Engineer: The target is a 10 kDa chaperonin from Planctomycetota, with this sequence: MASSSTNKQGIEIVEPIGTRVLIRKDEDKKITKVGIHLPDKIEIPTLTGRIVAISMQIDRDEDYPIKQYDRILFNPKNGVPVDFEGDNRLFVIPVEDVVAVFRKEE

The starting design is an 80-residue minibinder: SEEEEEEIYELIIEQLLELLEEAIENGMSDRTIEAIIRFLAEIMKDFPGLAKKYSGQYEKLVALFNAKRAAKKAAKAKKQ

Structure prediction before any mutation:
């Protein structure tokens, strides 16, 4: 479930509710490392993206160590597309579908 | 359909194996790499045919990760 809200500057934003996060998935890939093109009729789910917003419930829960702008690996199974200001890469996903947060070795 | 679902998950497994290899090469944290490995394992568990097809590549990458992790641990122990 997704909703729209207004920030302090009066600009509408998308705020996830419940145990959900808003993500912006990375651009679709049609070319692999070895140069193989996939058929145009088949869209491969993009599995990486960034956290755009975190629901209030998740933000309050210290057991979810995710933050806005974290780069993530996610399960696309239950993603709900969000059409906001013409951005076609926005999806609301359940937080349990965030599989990993990319962290460099310290 | 089941056949279409398996075709999609085969493409997902291929992407995850590429991502896993890239994560190891780019020095992502052990926790990040382990999460990718676990996600792959869970998917392969649901699709035994795909598991058989990709197990060689999967095991090779896991072994590479384990070898790099062991080398880091040994280097750290020697320095300390």
């Amino acid at each position: 479930m997704a909703s729209s809200s207004t920030n302090k500057q009066g600009i509408e934003i998308v705020e996830p509710i419940g145990t959900r996060v808003l993500i912006r998935k990375d651009e679709d890939k049609k070319i692999t490392k070895v140069g193989i093109h996939l058929p145009d009729k088949i869209e491969i789910p993009t599995l990486t993206g960034r956290i755009v917003a975190i629901s209030m419930q998740i933000d309050r829960d210290e057991d979810y160590p995710i933050k806005q702008y974290d780069r993530i690996l996610f399960n696309p199974k239950n993603g709900v597309p969000v059409d906001f200001e013409g951005d076609n890469r926005l999806f609301v996903i359940p937080v349990e579908d965030v599989v990993a947060v990319f962290r460099k070795e310290e | 359909s089941e056949e279409e679902e398996e075709e999609i998950y085969e493409l997902i497994i291929e992407q995850l194996l590429e991502l896993l290899e890239e994560a190891i090469e780019n020095g992502m944290s052990d926790r990040t790499i382990e999460a990718i490995i676990r996600f792959l394992a869970e998917i392969m568990k649901d699709f035994p045919g795909l598991a058989k097809k990709y197990s060689g590549q999967y095991e090779k990458l896991v072994a590479l990760f384990n070898a790099k992790r062991a080398a880091k641990k040994a280097a750290k122990a020697k320095k300390q």

How does it sit?

Analyst: Every structure and outcome here is a computational prediction, with no experimental measurement behind it. The binder's first helix lies along the target's Ile44, Pro45, Leu47 and Thr48. Its second helix covers target Leu73, Asn75 and the stretch from Val99 to Phe102. The loop between those helices forms backbone hydrogen bonds with target Arg103 and Glu105, and the third helix adds a salt bridge to Glu105.

Engineer: Changes always refer to the binder, and the parent is the best design so far. First is Leu11→Ala + Ile12→Met + Leu19→Asp. These first-helix residues rest on target Ile44, Pro45 and Thr48, respectively. Which way does binding move?

Analyst: Sharply downward, in the prediction, with no reliable pose. Shrinking one leucine and replacing another with a charge may strip away hydrophobic packing, but no single change can be blamed.

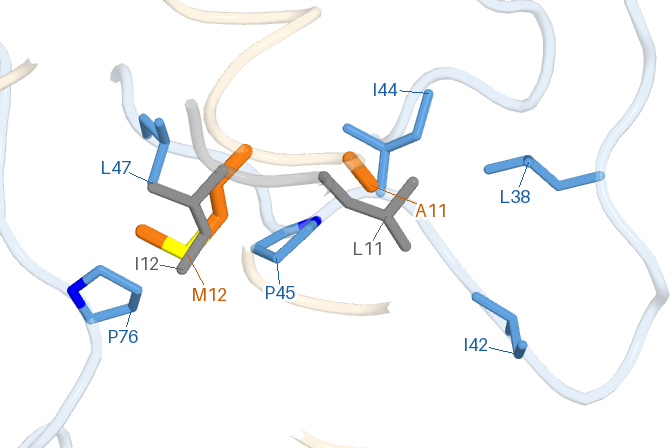
Ile12→Met and Leu11→Ala near target Ile44, Pro45 and Leu47, with old side chains gray, new ones orange and target residues blue. Throughout, dashed lines are the polar contacts of just the one model drawn; the text counts only contacts that most of the models share.

Engineer: Met28, in the loop, lies against target Phe102 and Lys104. How do you rate Met28→His?

Analyst: Very harmful, most likely, and the binder's placement becomes uncertain. A polar, rigid ring is probably a poor substitute for a flexible, greasy chain beside Phe102.

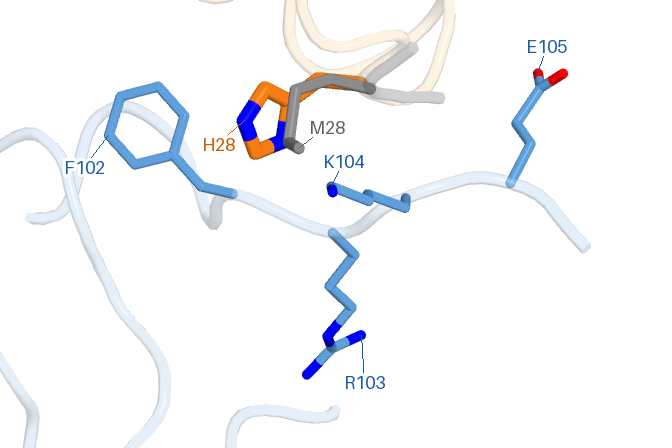
Met28→His beside target Phe102, Arg103 and Lys104.

Engineer: Ser29 touches target Arg103, and their backbones hydrogen-bond. Should I expect Ser29→Lys to leave binding intact?

Analyst: Expect a change for the worse. No dependable pose emerges, so I can only suggest that a long, positive side chain is unwelcome beside Arg103.

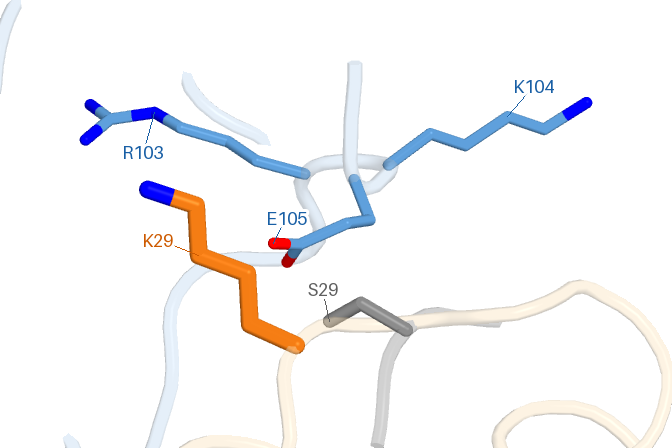
Ser29→Lys near target Arg103, Lys104 and Glu105.

Engineer: Next is Glu21→Gln + Glu22→Trp + Lys72→Ile. Neither glutamate has a steady target contact, while Lys72 makes the salt bridge to target Glu105. Does this improve or spoil binding?

Analyst: Neither, by the prediction. Trp22 reaches target Phe102, while Gln21 and Ile72 have no lasting partner. The new packing may offset the lost bridge, or both may matter little.

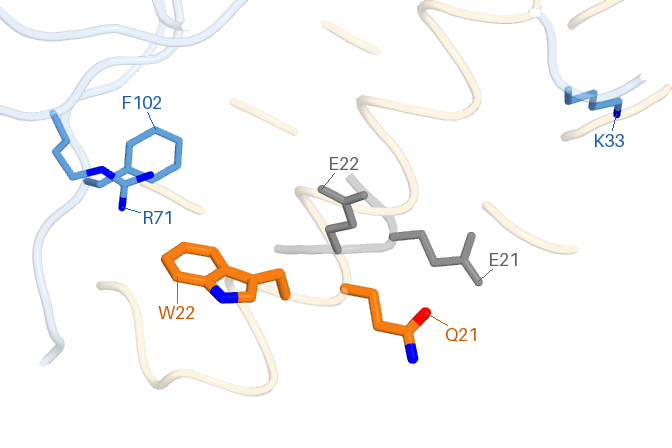
Glu22→Trp and Glu21→Gln, with target Lys33, Arg71 and Phe102.

Engineer: Ala35, on the second helix, sits against target Ala100. Does Ala35→Gln bring stronger binding?

Analyst: No, predicted binding matches the parent. Gln35 touches target Val99 and Ala100 and hydrogen-bonds to the Val99 backbone, while binder Leu11 picks up target Leu38. The cost of taking a polar group out of water may cancel the gain.

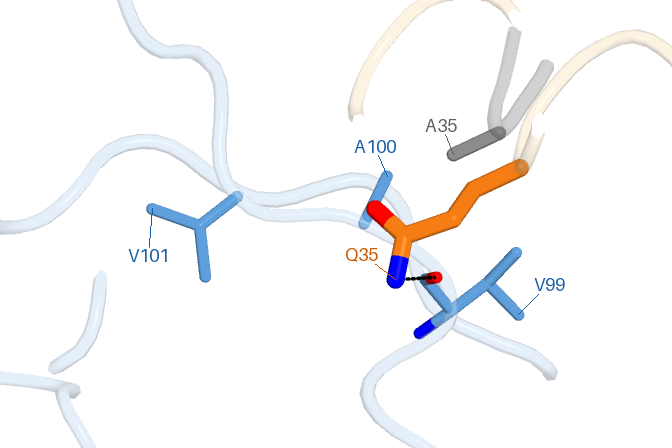
Ala35→Gln beside target Val99, Ala100 and Val101.

Engineer: Back to Met28, against target Phe102 and Lys104. Where does Met28→Phe take binding?

Analyst: Downward, as modelled, though less than histidine does. Phe28 keeps both neighbors and adds Arg103, so lost contacts do not explain it. Methionine's flexible shape may matter along with its hydrophobicity.

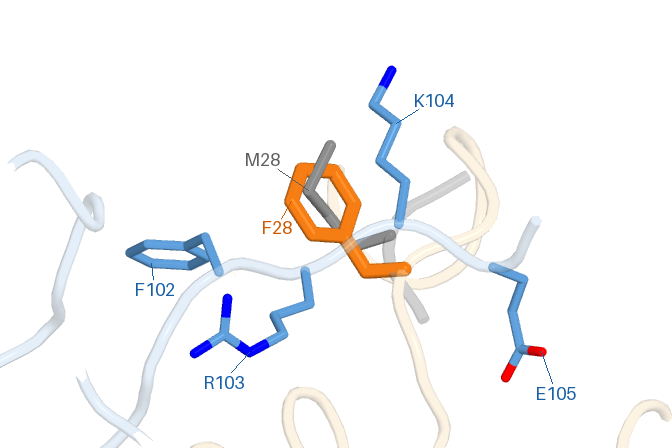
Met28→Phe against target Phe102, Arg103 and Lys104.

Engineer: Rate Leu11→Phe + Asn26→Val + Ile36→Val. Leu11 contacts target Ile44, Asn26 grazes target Lys104, and the binder's Ile36 covers target Leu73.

Analyst: Most likely very harmful, and there is no trustworthy pose to inspect. Valine could leave a gap over Leu73, but the three effects cannot be separated.

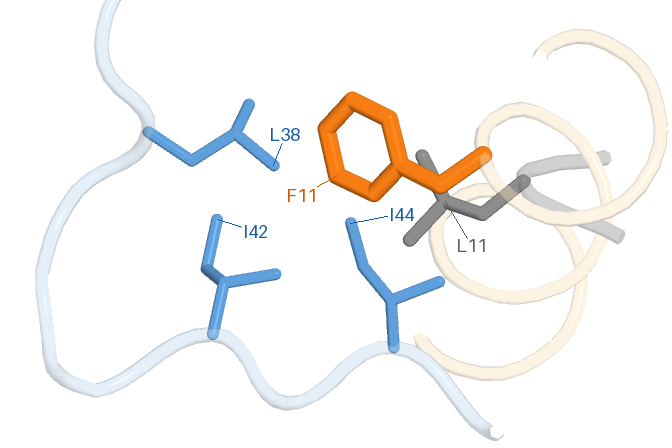
Leu11→Phe near target Leu38, Ile42 and Ile44.

Engineer: Glu7, early in the first helix, has no consistent target contact. Should I expect Glu7→Leu to alter binding?

Analyst: Yes, for the better, according to the prediction. Leu7 settles on target Leu38, and binder Leu11 shifts from Ile44 to Leu38 as well. The leucines probably form a small hydrophobic cluster that glutamate could not support. This design becomes the parent.

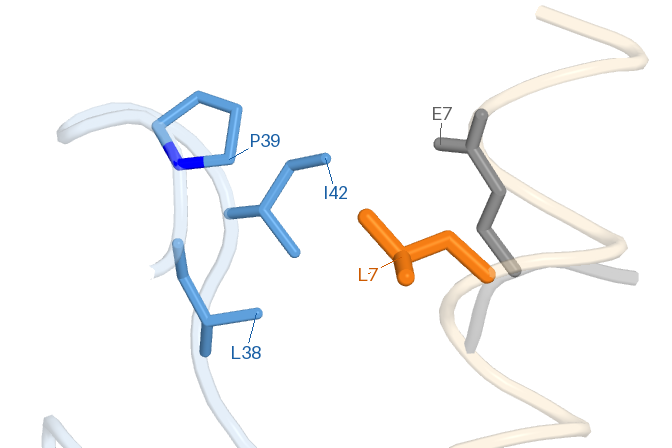
Glu7→Leu near target Leu38, Pro39 and Ile42, with the old binder laid onto the new pose.

Engineer: Lys72 still pairs with target Glu105. Does Lys72→Arg help or hurt?

Analyst: It seems to do neither in the model. Arg72 touches Glu105 without the salt bridge, and binder Asn26 gains a backbone hydrogen bond to target Lys104. Both designs that lose the bridge by changing Lys72 hold level, suggesting it is dispensable.

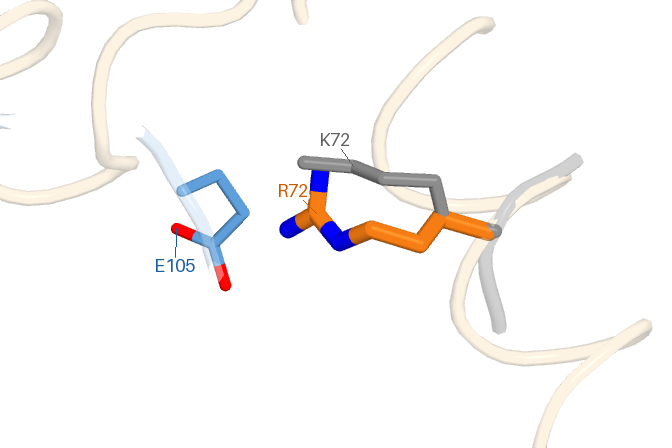
Lys72→Arg beside target Glu105.

Engineer: In this parent, Met28 contacts target Phe102, Arg103 and Lys104. Does Met28→His strengthen binding here?

Analyst: No, predicted binding weakens greatly. His28 keeps Phe102 and Arg103 and hydrogen-bonds to the Arg103 backbone, but loses Lys104. Binder Ser29 stops packing on Arg103, and binder Thr32 loses its hydrogen bond to that backbone. The ring appears to disturb the surrounding network.

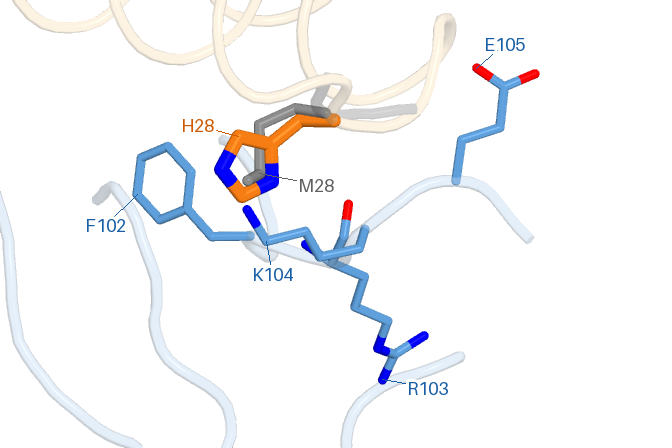
Met28→His among target Phe102, Arg103 and Lys104.

Engineer: Now Ile8→Val + Leu16→Tyr + Glu18→Gln. Ile8 rests on target Ile42 and Pro45, Leu16 on target Leu47 and Leu73, and Glu18 forms a salt bridge with target Lys33. Which direction does binding go?

Analyst: Steeply downward, as computed, and no convincing pose is found. Reduced packing at position 8, crowding at 16 and the missing charge at 18 could each contribute.

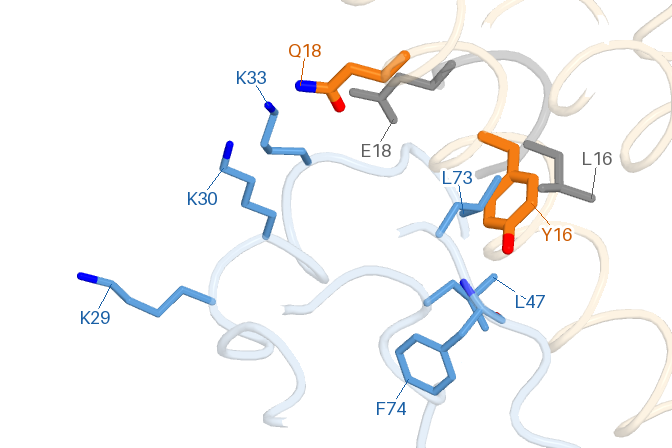
Leu16→Tyr and Glu18→Gln near target Lys33, Leu47 and Leu73.

Engineer: Asn26, at the end of the first helix, only brushes target Lys104. What is your rating of Asn26→Glu?

Analyst: Neutral, most likely. Glu26 makes a backbone hydrogen bond to Lys104, and binder Leu11 regains target Ile44. No salt bridge forms, so the added charge probably contributes little.

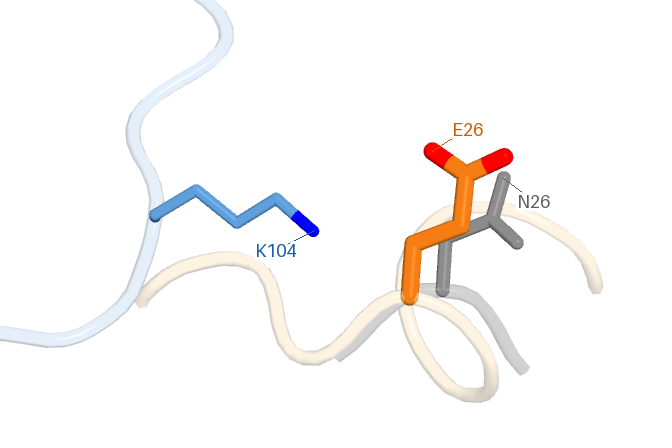
Asn26→Glu beside target Lys104.

Engineer: Glu4 lies against target Ile42. Will Glu4→Pro leave binding intact?

Analyst: It is predicted to change it for the worse. Pro4 has no steady target contact, and binder Leu11 loses target Leu38. Proline lacks glutamate's reach and may also distort the start of the helix.

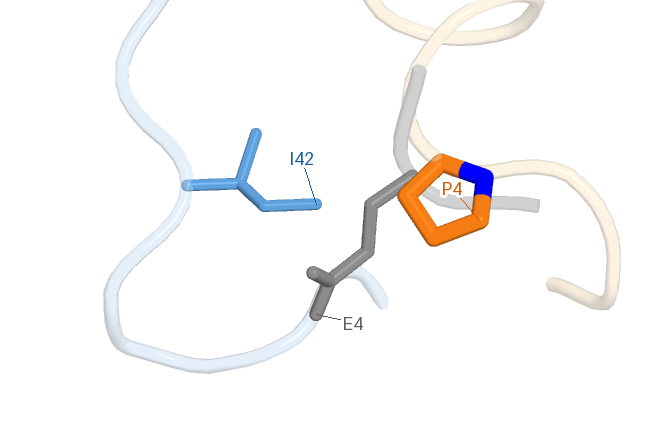
Glu4→Pro near target Ile42.

Engineer: Phe39, on the second helix, covers target Asn75 and Val99. Does Phe39→Leu tend to improve or spoil binding?

Analyst: It spoils it badly in the prediction. Leu39 loses both partners and only skims target Leu73. Binder Lys72 also loses its salt bridge, although Leu11 regains target Ile44. Leucine is hydrophobic too, so the broad ring is probably what fills this site.

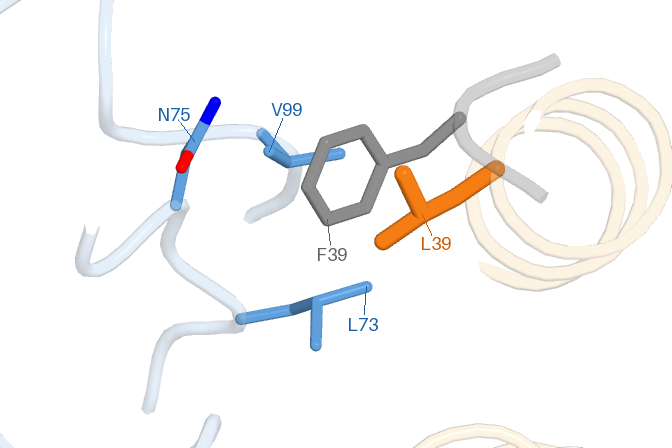
Phe39→Leu with target Leu73, Asn75 and Val99.

Engineer: Ile12 rests on target Pro45. Does Ile12→Met alone give stronger binding than the parent?

Analyst: Yes, stronger binding is predicted. Met12 keeps Pro45 and extends to target Leu47, and binder Leu11 now touches Pro45 too. The longer, unbranched chain seems to fill this nonpolar patch better. Its earlier companions, Ala11 and Asp19, therefore look the likelier culprits in the first design, though the parent differs. Met12 joins Leu7 in the new parent.

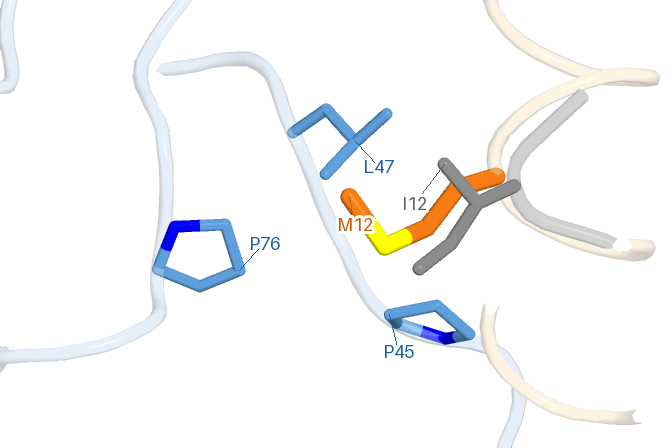
Ile12→Met near target Pro45, Leu47 and Pro76.

Engineer: Glu14 leans on target Lys33. Which way does binding move with Glu14→Asp?

Analyst: Nowhere; the prediction stays flat. Asp14 keeps that contact and adds a salt bridge to Lys33. Water competes for exposed charges, which may be why the pairing earns so little.

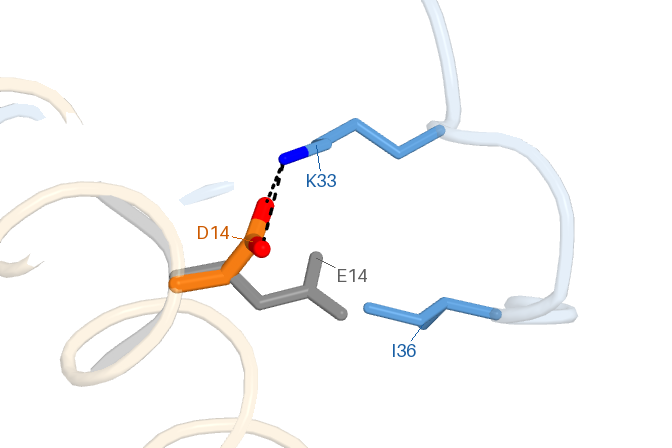
Glu14→Asp near target Lys33 and Ile36.

Engineer: Rate Leu19→Ile + Ser29→Thr + Ala35→Gly. Leu19 touches target Thr48, Ser29 contacts target Arg103 and bonds to its backbone, and Ala35 meets target Ala100.

Analyst: Beneficial, most likely. Ile19 now packs against target Phe102. Thr29 preserves the Arg103 interactions and also touches target Glu105, while Gly35 only grazes target Val99 and Ala100. The binder may sit more snugly around Phe102, but no one change can take the credit. All three carry forward into the parent.

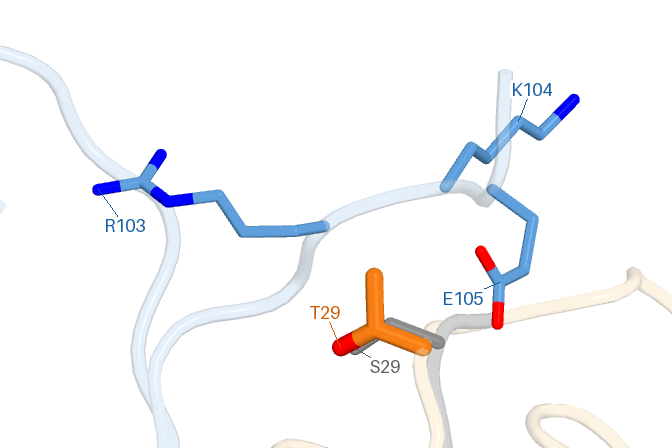
Ser29→Thr beside target Arg103, Lys104 and Glu105.

Engineer: Glu14 now rests on the target's Ile36. Should I expect Glu14→Asp to change binding in this parent?

Analyst: Expect it to stay intact. Asp14 touches the same isoleucine, so side-chain length seems to matter little between these two acids.

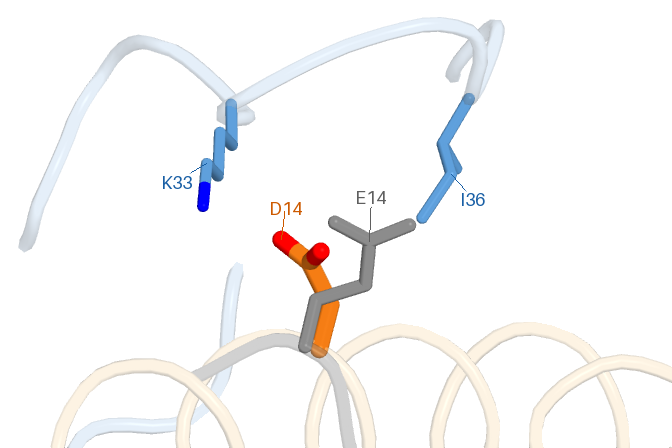
Glu14→Asp with target Lys33 and Ile36.

Engineer: Leu11 now contacts target Ile36, Leu38, Ile44 and Pro45. Does Leu11→Trp improve or spoil binding?

Analyst: Apparently neither, as modelled. Trp11 keeps those partners and adds target Lys29 and Thr32, while binder Glu14 gains target Val34. However, binder Gln15 loses its hydrogen bond to the target's Pro45 backbone and its packing on Leu47. The larger ring seems to trade one set of contacts for another, and the parent stands.

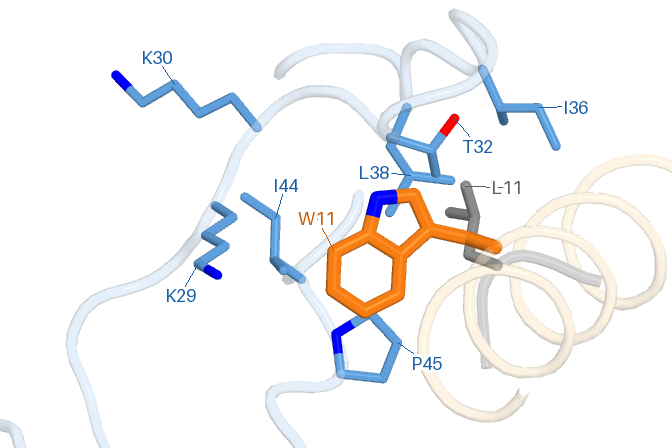
Leu11→Trp among target Lys29, Thr32, Ile36, Leu38, Ile44 and Pro45.

Engineer: Which design is best overall?

Analyst: The one carrying Glu7→Leu + Ile12→Met + Leu19→Ile + Ser29→Thr + Ala35→Gly. It is predicted to bind far better than the start, and its interface is modelled with confidence.

Its sequence is: SEEEEELIYELMIEQLLEILEEAIENGMTDRTIEGIIRFLAEIMKDFPGLAKKYSGQYEKLVALFNAKRAAKKAAKAKKQ

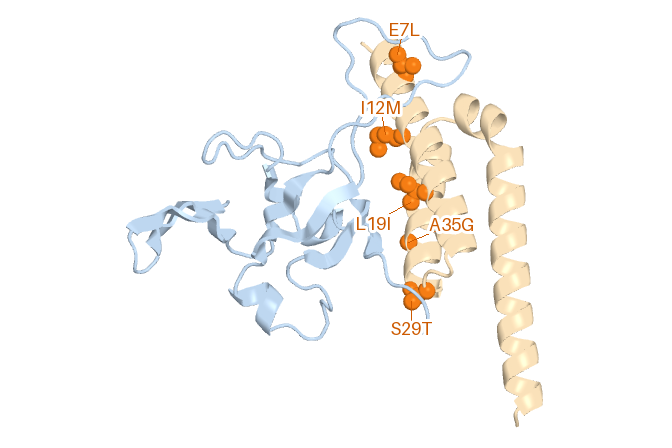
The whole final complex, with the target pale blue, the binder pale orange and side chains that differ from the start as orange spheres.

Engineer: So what does this target want from a binder?

Analyst: The predictions favor a continuous hydrophobic face on the first helix. The binder's Leu7, Ile8, Leu11, Met12 and Leu16 cover the target's nonpolar residues from Ile36 to Leu47, along with Leu73. Leucine at 7 and methionine at 12 have the clearest support, since each helps as a single change. Binder Gln15 adds a hydrogen bond to the target's Pro45 backbone.

Around target Phe102 and Arg103, they favor flexible methionine at binder position 28 and a compact serine or threonine at 29, with the loop and Thr32 hydrogen-bonded to the target backbone. Ile19 and Gly35 are supported only together with Thr29. On the second helix, the binder's Ile36 covers target Leu73, and position 39 does better with phenylalanine's broad ring over target Asn75 and Val99.

The changes to avoid in the binder are histidine or phenylalanine at 28, lysine at 29, proline at 4 and leucine at 39. Swapping charged or polar residues at 14, 26 and 72 makes little predicted difference, and extra contacts are worth little if they displace existing ones.